The target is a phosphopantetheine-binding protein from Actinomycetes, or possibly one domain of it: MDGLPLTSSGKLDRNALPAPEQSTTATGRGPRDHTEEVLCRLFAELLGVDEVGIDVDFFEHGGHSLLATRLIGRIRKELKVDVKVTMVFRSPTVAQLAAQIEKLSTSSRPQLRPMNV

The starting design is a 69-residue minibinder: QNPFYHDGPLRIRVGNMILEYERRNGIVRLITRIPKGTIVDIFNAKDPEKMRAARLIVEDFREEAAAQQ

Co-folded model of the target and the binder:
């Protein structure tokens, strides 16, 4: 009877039939890049909370016109991206806004010939 | 010429968003309509920070409206 899922094998701690490895997809998928990290910090700071998830809507959690203009000012300063307030109205979560900012960088990719310059 | 010294309403459309601005009796109503809903900001026109924010928002809408046409 070495069916082992049982005891001692200590591992059972693995074998004690705890949850399986859960595929470790629980590795935590917080902000994935610098842009999202900066935006989460700015949202938290401007909204007056310790932490903001990437799907929190700026205007549903205390944001208003003054804070939105402060947000774009901080984004221009810290991320060096020219963001209009209209983009914040269209994309009011960290995830949405980061994606729009990334699209700006991609659209402005230098189609110049790097060698010929 | 500073458009925020007008008491008349402004209405600016950019794509599927509409910005409405009205100053009446010292109170500003700044209303932004987007597909997800409506954002309403009401504040005293004597508040310089909020008036500056309103100016930036109106300017951004005007610039994008012009760029779309």
């Amino acid at each position: 009877m070495d069916g082992l899922p049982l005891t001692s094998s200590g591992k059972l701690d693995r074998n004690a039939l705890p949850a399986p490895e859960q595929s470790t997809t629980a590795t935590g998928r917080g902000p994935r890049d610098h842009t999202e990290e900066v935006l989460c910090r700015l949202f938290a700071e401007l909204l007056g909370v310790d932490e903001v998830g990437i799907d929190v809507d700026f205007f549903e959690h205390g944001g208003h016109s003054l804070l939105a203009t402060r947000l774009i000012g901080r984004i221009r300063k810290e991320l060096k991206v020219d963001v209009k307030v209209t983009m914040v109205f269209r994309s009011p979560t960290v995830a949405q806004l980061a994606a729009q900012i990334e699209k700006l960088s991609t659209s402005s990719r230098p189609q110049l010939r790097p060698m010929n310059v | 010429q500073n458009p925020f010294y007008h008491d008349g309403p402004l209405r600016i459309r950019v794509g599927n968003m509409i910005l409405e601005y009205e100053r009446r009796n010292g109170i500003v109503r700044l209303i932004t309509r987007i597909p997800k809903g409506t954002i309403v900001d009401i504040f005293n026109a004597k508040d310089p920070e909020k008036m500056r924010a309103a100016r930036l928002i109106v300017e951004d809408f005007r610039e994008e409206a012009a760029a779309q046409q």

The site is mostly helical, running from the target's S65, L66, T69 and R70 across a nonpolar patch at V85, F89 and F59 to K84, T86 and R90. The binder lays its helix along this surface, with I57 and F61 over the middle and the acidic E49, E63 and E64 meeting the target's R70, K84 and R90, respectively. Its strands supply M17, T32 and I39 around the target's F89, and D41 beside the target's S65. All structures and binding outcomes here are computed predictions, with no affinity measurements behind them. Each candidate is compared with the parent, meaning the best design up to that point.

The first candidate carries E64D, and the modelled interaction gets much weaker. In the parent, E64 lies against the target's T86, hydrogen-bonds to it and forms a salt bridge with R90. With aspartate, the binder has no reliable placement. The charge is the same but the side chain is one methylene shorter, so reach probably matters here.

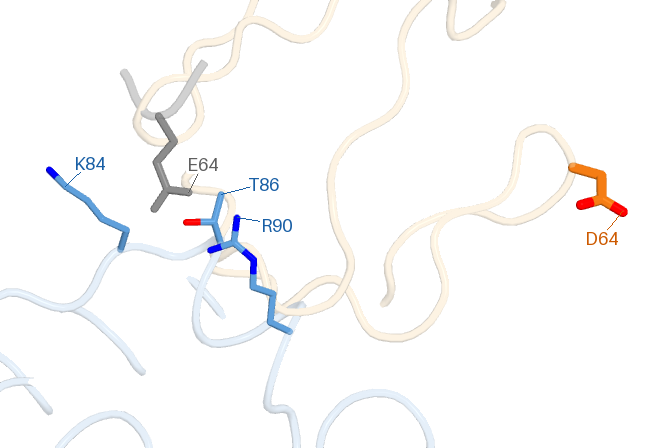
E64D overlaid on the parent's pose, with the old side chain in gray, the new one in orange and the target's K84, T86 and R90 in blue. Throughout, dashed lines are the polar contacts of just the one model drawn; the text counts only contacts that most of the models share.

I57R makes the modelled interaction far weaker. The isoleucine sits on the binder's helix, against the target's S65, T69 and V85, and the arginine version yields no trustworthy complex. A long, charged side chain is presumably hard to bury among these small, neutral residues.

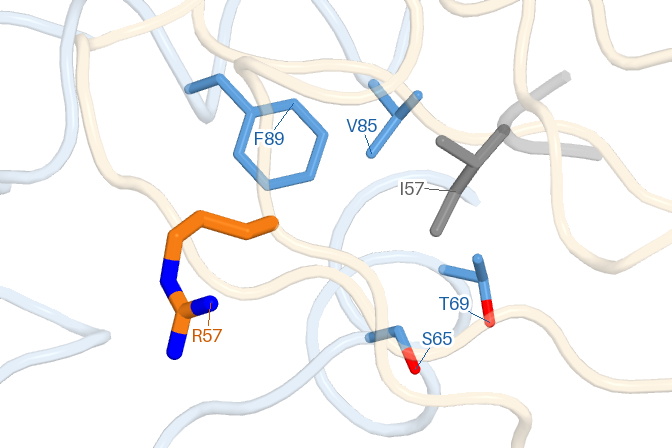
I57R overlaid on the parent's pose, near the target's S65, T69, V85 and F89.

With E63L, the modelled interaction is essentially unchanged. The glutamate's salt bridge to the target's K84 disappears, and leucine only grazes that lysine. The ion pair therefore seems dispensable, as often happens when water competes for both charges.

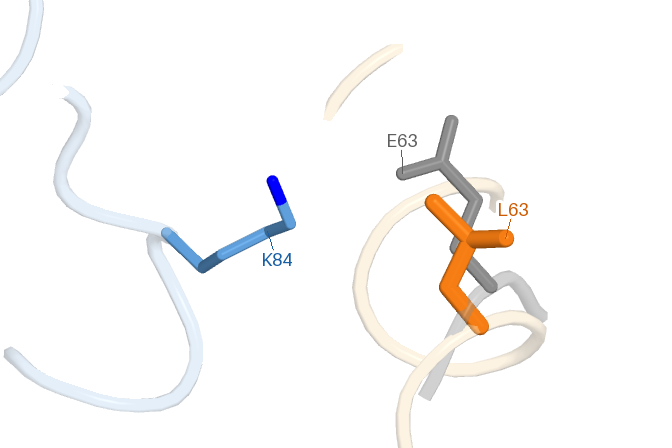
E63L beside the target's K84.

T32A also leaves the modelled interaction about where it was. Threonine on the binder's third strand rests against the target's F89, and alanine still touches the ring. Neither the hydroxyl nor the branch appears necessary.

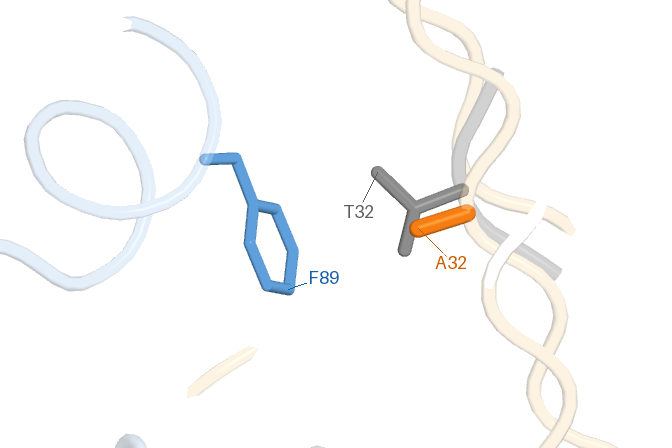
T32A beside the target's F89.

The next candidate combines M17N and D60P, and the modelled interaction weakens sharply. In the parent, M17 on the second strand spreads over the target's T86, F89 and R90, while D60 lies against K84 and V85 and hydrogen-bonds to the V85 backbone. The double mutant cannot be placed with confidence. Asparagine gives up a flexible nonpolar surface, and proline both removes the hydrogen-bonding group and tends to disrupt a helix, so either could be responsible.

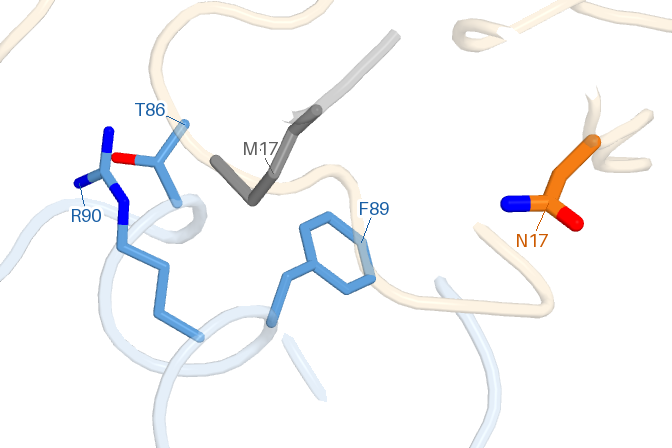
M17N overlaid on the parent's pose, with the target's T86, F89 and R90.

Pairing M17W with A53H gives a much weaker modelled interaction. Tryptophan still meets the target's T86, F89 and R90. On the helix, A53 had nestled against the target's L66 and T69; histidine keeps T69 and hydrogen-bonds to it, but loses L66. The binder also shifts on the target, which suggests that the added bulk does not fit, though the two mutations cannot be separated.

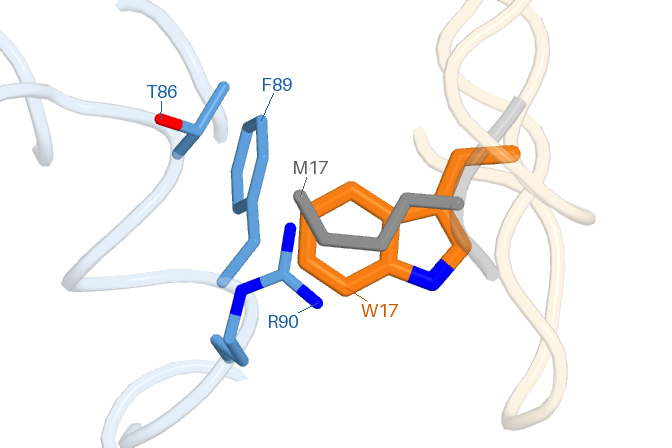
M17W with the target's T86, F89 and R90.

F43V together with D60N makes no real difference to the modelled interaction. On the fourth strand, valine touches the target's L66, where phenylalanine had no persistent contact. Asparagine keeps the aspartate's contacts with the target's K84 and V85, including the backbone hydrogen bond, so that bond evidently needs no negative charge. Elsewhere, the binder's I57 gains contact with L66 and its E64 stops resting against T86, and these gains and losses may cancel.

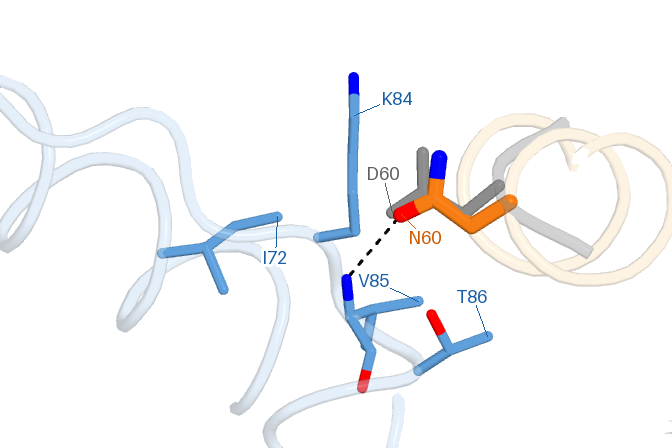
D60N among the target's I72, K84, V85 and T86.

For I39F, the modelled interaction is far weaker. Isoleucine on the fourth strand fits against the target's F59 and F89, whereas phenylalanine keeps no lasting contact with the target. Both are hydrophobic, so shape is the likely issue: a compact, branched side chain can settle where a rigid ring apparently cannot.

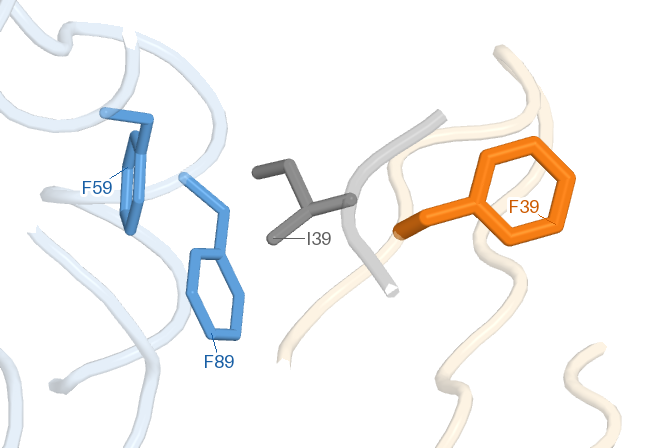
I39F near the target's F59 and F89.

E64W greatly weakens the modelled interaction. Tryptophan lies against the target's R90, but the salt bridge is gone, along with the hydrogen bond and packing at T86. Taken with the aspartate result, this suggests that the position needs both a carboxylate and the length to deliver it.

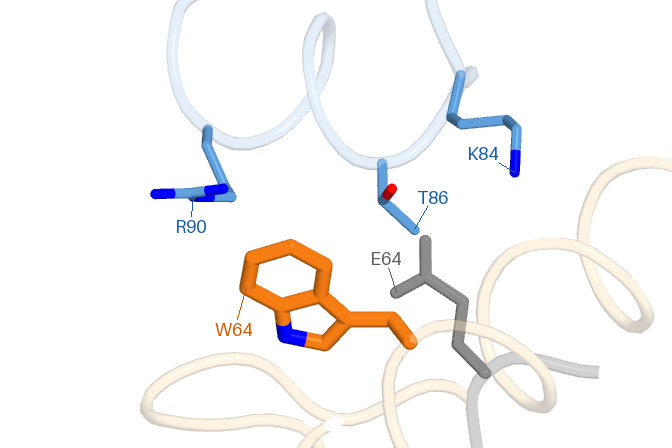
E64W with the target's K84, T86 and R90.

Under L30K, the modelled interaction becomes much weaker. This third-strand leucine only brushes the target's S65, yet the lysine version has no dependable binding pose. So slight a contact does not explain the loss. The leucine may support the binder's own fold, or a charge may be unwelcome so near the interface.

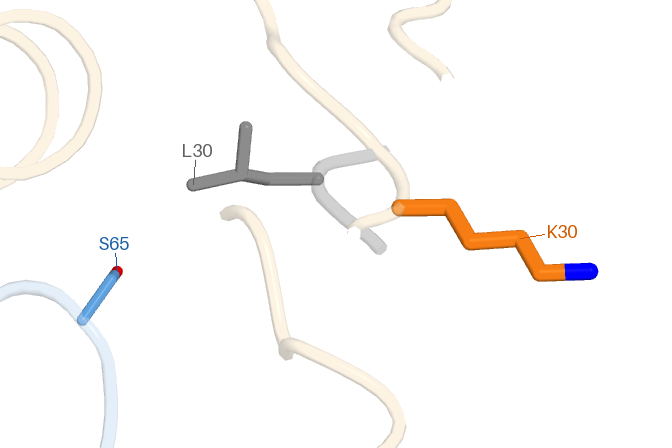
L30K overlaid on the parent's pose, near the target's S65.

A candidate with L56F and E63D has a far weaker modelled interaction. In the parent, L56 on the helix makes no consistent target contact and E63 pairs with the target's K84; after the mutations, the complex is no longer predicted with confidence. Since E63L gave up that salt bridge harmlessly, its loss is an unlikely explanation. Crowding by phenylalanine and aspartate's poor helix propensity are both possible causes.

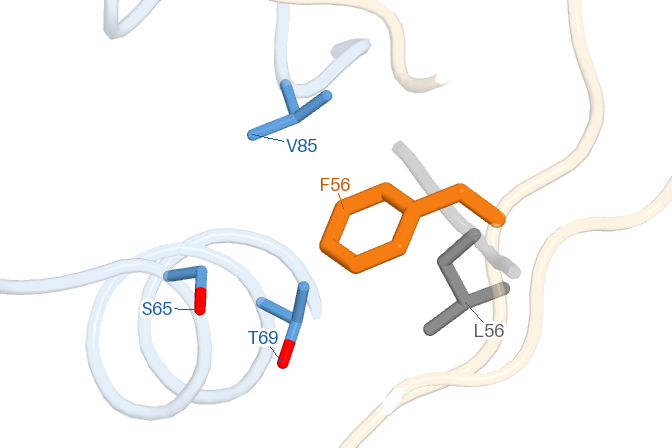
L56F overlaid on the parent's pose, with the target's S65, T69 and V85.

E49D leaves the modelled interaction much weaker. Glutamate near the start of the binder's helix forms a salt bridge with the target's R70, while aspartate holds no stable contact. The shorter side chain probably falls short of the arginine, and this ion pair appears to matter far more than the one to K84.

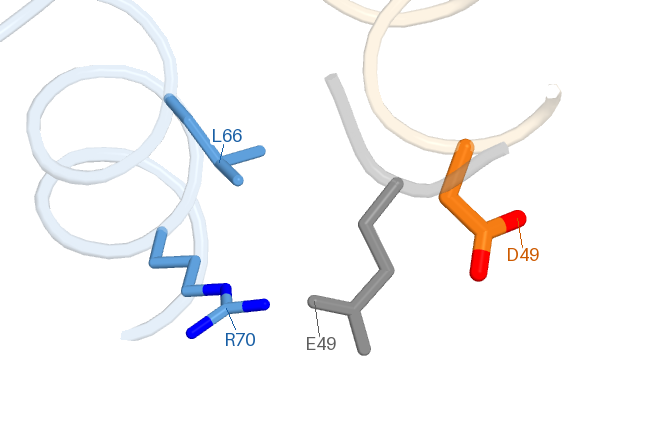
E49D near the target's L66 and R70.

With T32I and I34R, the modelled interaction gets stronger. Both lie on the third strand, facing the target's F89. Isoleucine at 32 keeps the threonine's contact with a more nonpolar side chain. At 34, where isoleucine only skimmed F89, arginine lies against it and hydrogen-bonds to its backbone, a good use of a long aliphatic stem with a polar tip. The new contacts point toward R34, but neither mutation is tested alone. Both are carried forward in the new parent.

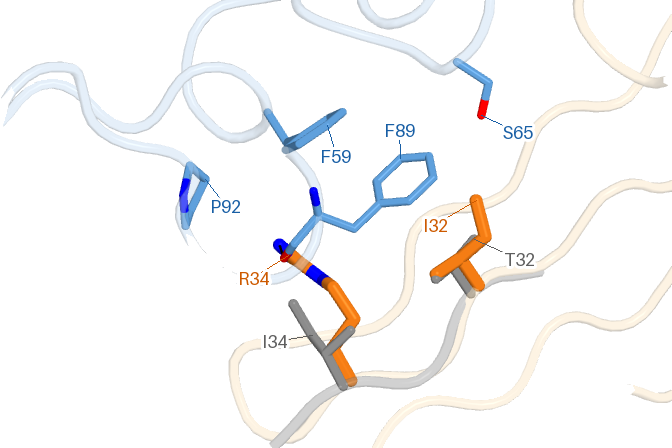
I34R and T32I with the target's F59, S65, F89 and P92.

On this parent, D60Q strengthens the modelled interaction further. Glutamine lies against the target's K84 and V85 and hydrogen-bonds to the V85 backbone, just as aspartate did, so the contacts alone do not account for the gain. Its extra length may improve the bond geometry, and it suits a helix better than aspartate or asparagine. This would fit the lack of gain with D60N, although that came with another mutation. D60Q joins the parent.

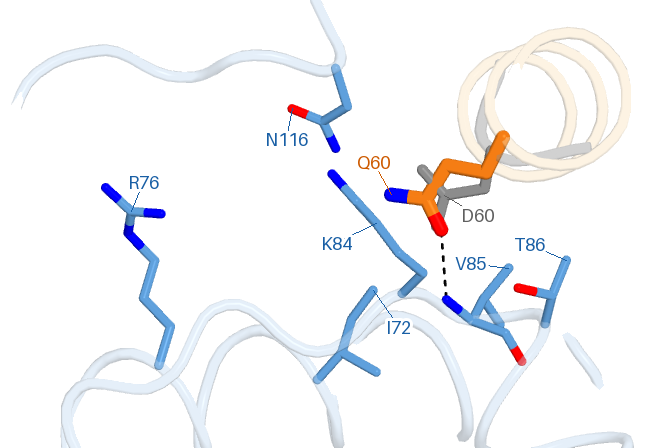
D60Q among the target's I72, R76, K84, V85, T86 and N116.

Adding V14A and K36H leaves the modelled interaction much the same. Alanine on the first strand loses the valine's faint contact with the target's R90. In a binder loop, lysine had grazed the target's P92, and histidine brushes D57 and R90 as well. These glancing contacts seem to count for little, and neither mutation is kept.

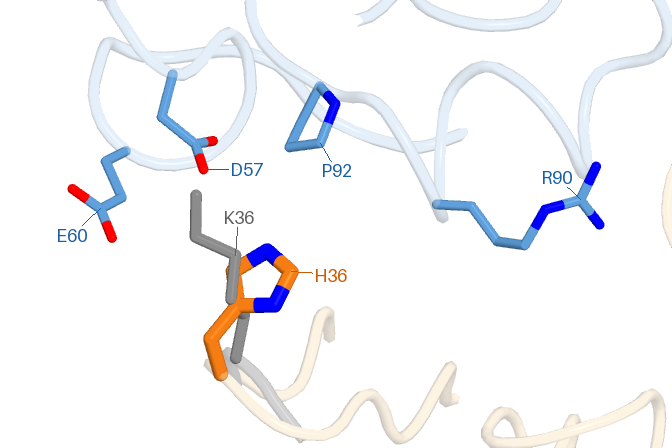
K36H near the target's D57, E60, R90 and P92.

V14A alone produces no appreciable change in the modelled interaction. This time the alanine makes a backbone hydrogen bond to the target's R90, in place of the valine's light touch. That bond is absent in the double mutant and brings no evident benefit here, so it may be marginal. The parent stays as it is.

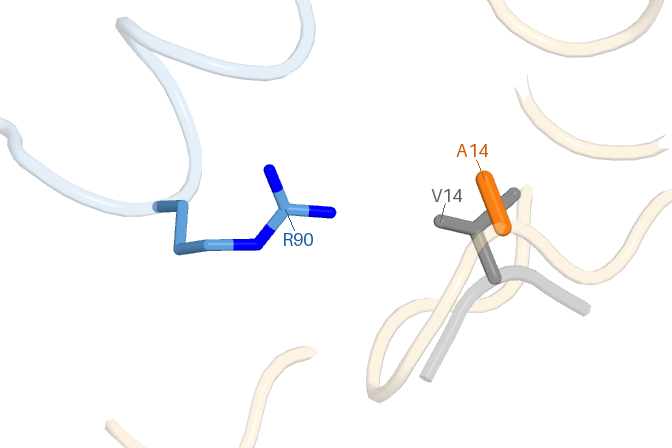
V14A beside the target's R90.

The best design overall carries T32I, I34R and D60Q, and has a confidently predicted interface and a stronger modelled interaction than the start: QNPFYHDGPLRIRVGNMILEYERRNGIVRLIIRRPKGTIVDIFNAKDPEKMRAARLIVEQFREEAAAQQ

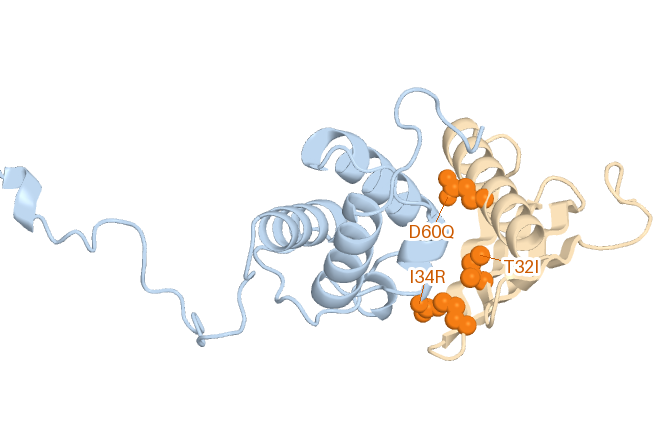
The whole final complex, with the target in pale blue, the binder in pale orange and the side chains that differ from the start as orange spheres.

The predictions favor a binder that covers the target's F89 and V85 with well-fitted nonpolar side chains. Isoleucine suits binder positions 39 and 57, with M17 and F61 covering the target's T86 and F89, and the I32 and R34 pair adding packing and a backbone hydrogen bond at F89. Around that centre, the predictions favor polar side chains with enough reach: E49 for the target's R70, E64 for T86 and R90, and Q60 for the V85 backbone. The binder's D41 hydrogen-bonds to the target's S65, and its K50, A53 and L56 line the L66 and T69 surface, though none of these is varied alone. Binder positions 14 and 36 look permissive, as does 63 for leucine.

The predictions argue against shortening E49 or E64, putting an aromatic ring at 39 or 64, and introducing a positive charge at 30 or 57. Asparagine or tryptophan at 17, histidine at 53, phenylalanine at 56, proline at 60 and aspartate at 63 also deserve caution, although each appears only in a double mutant.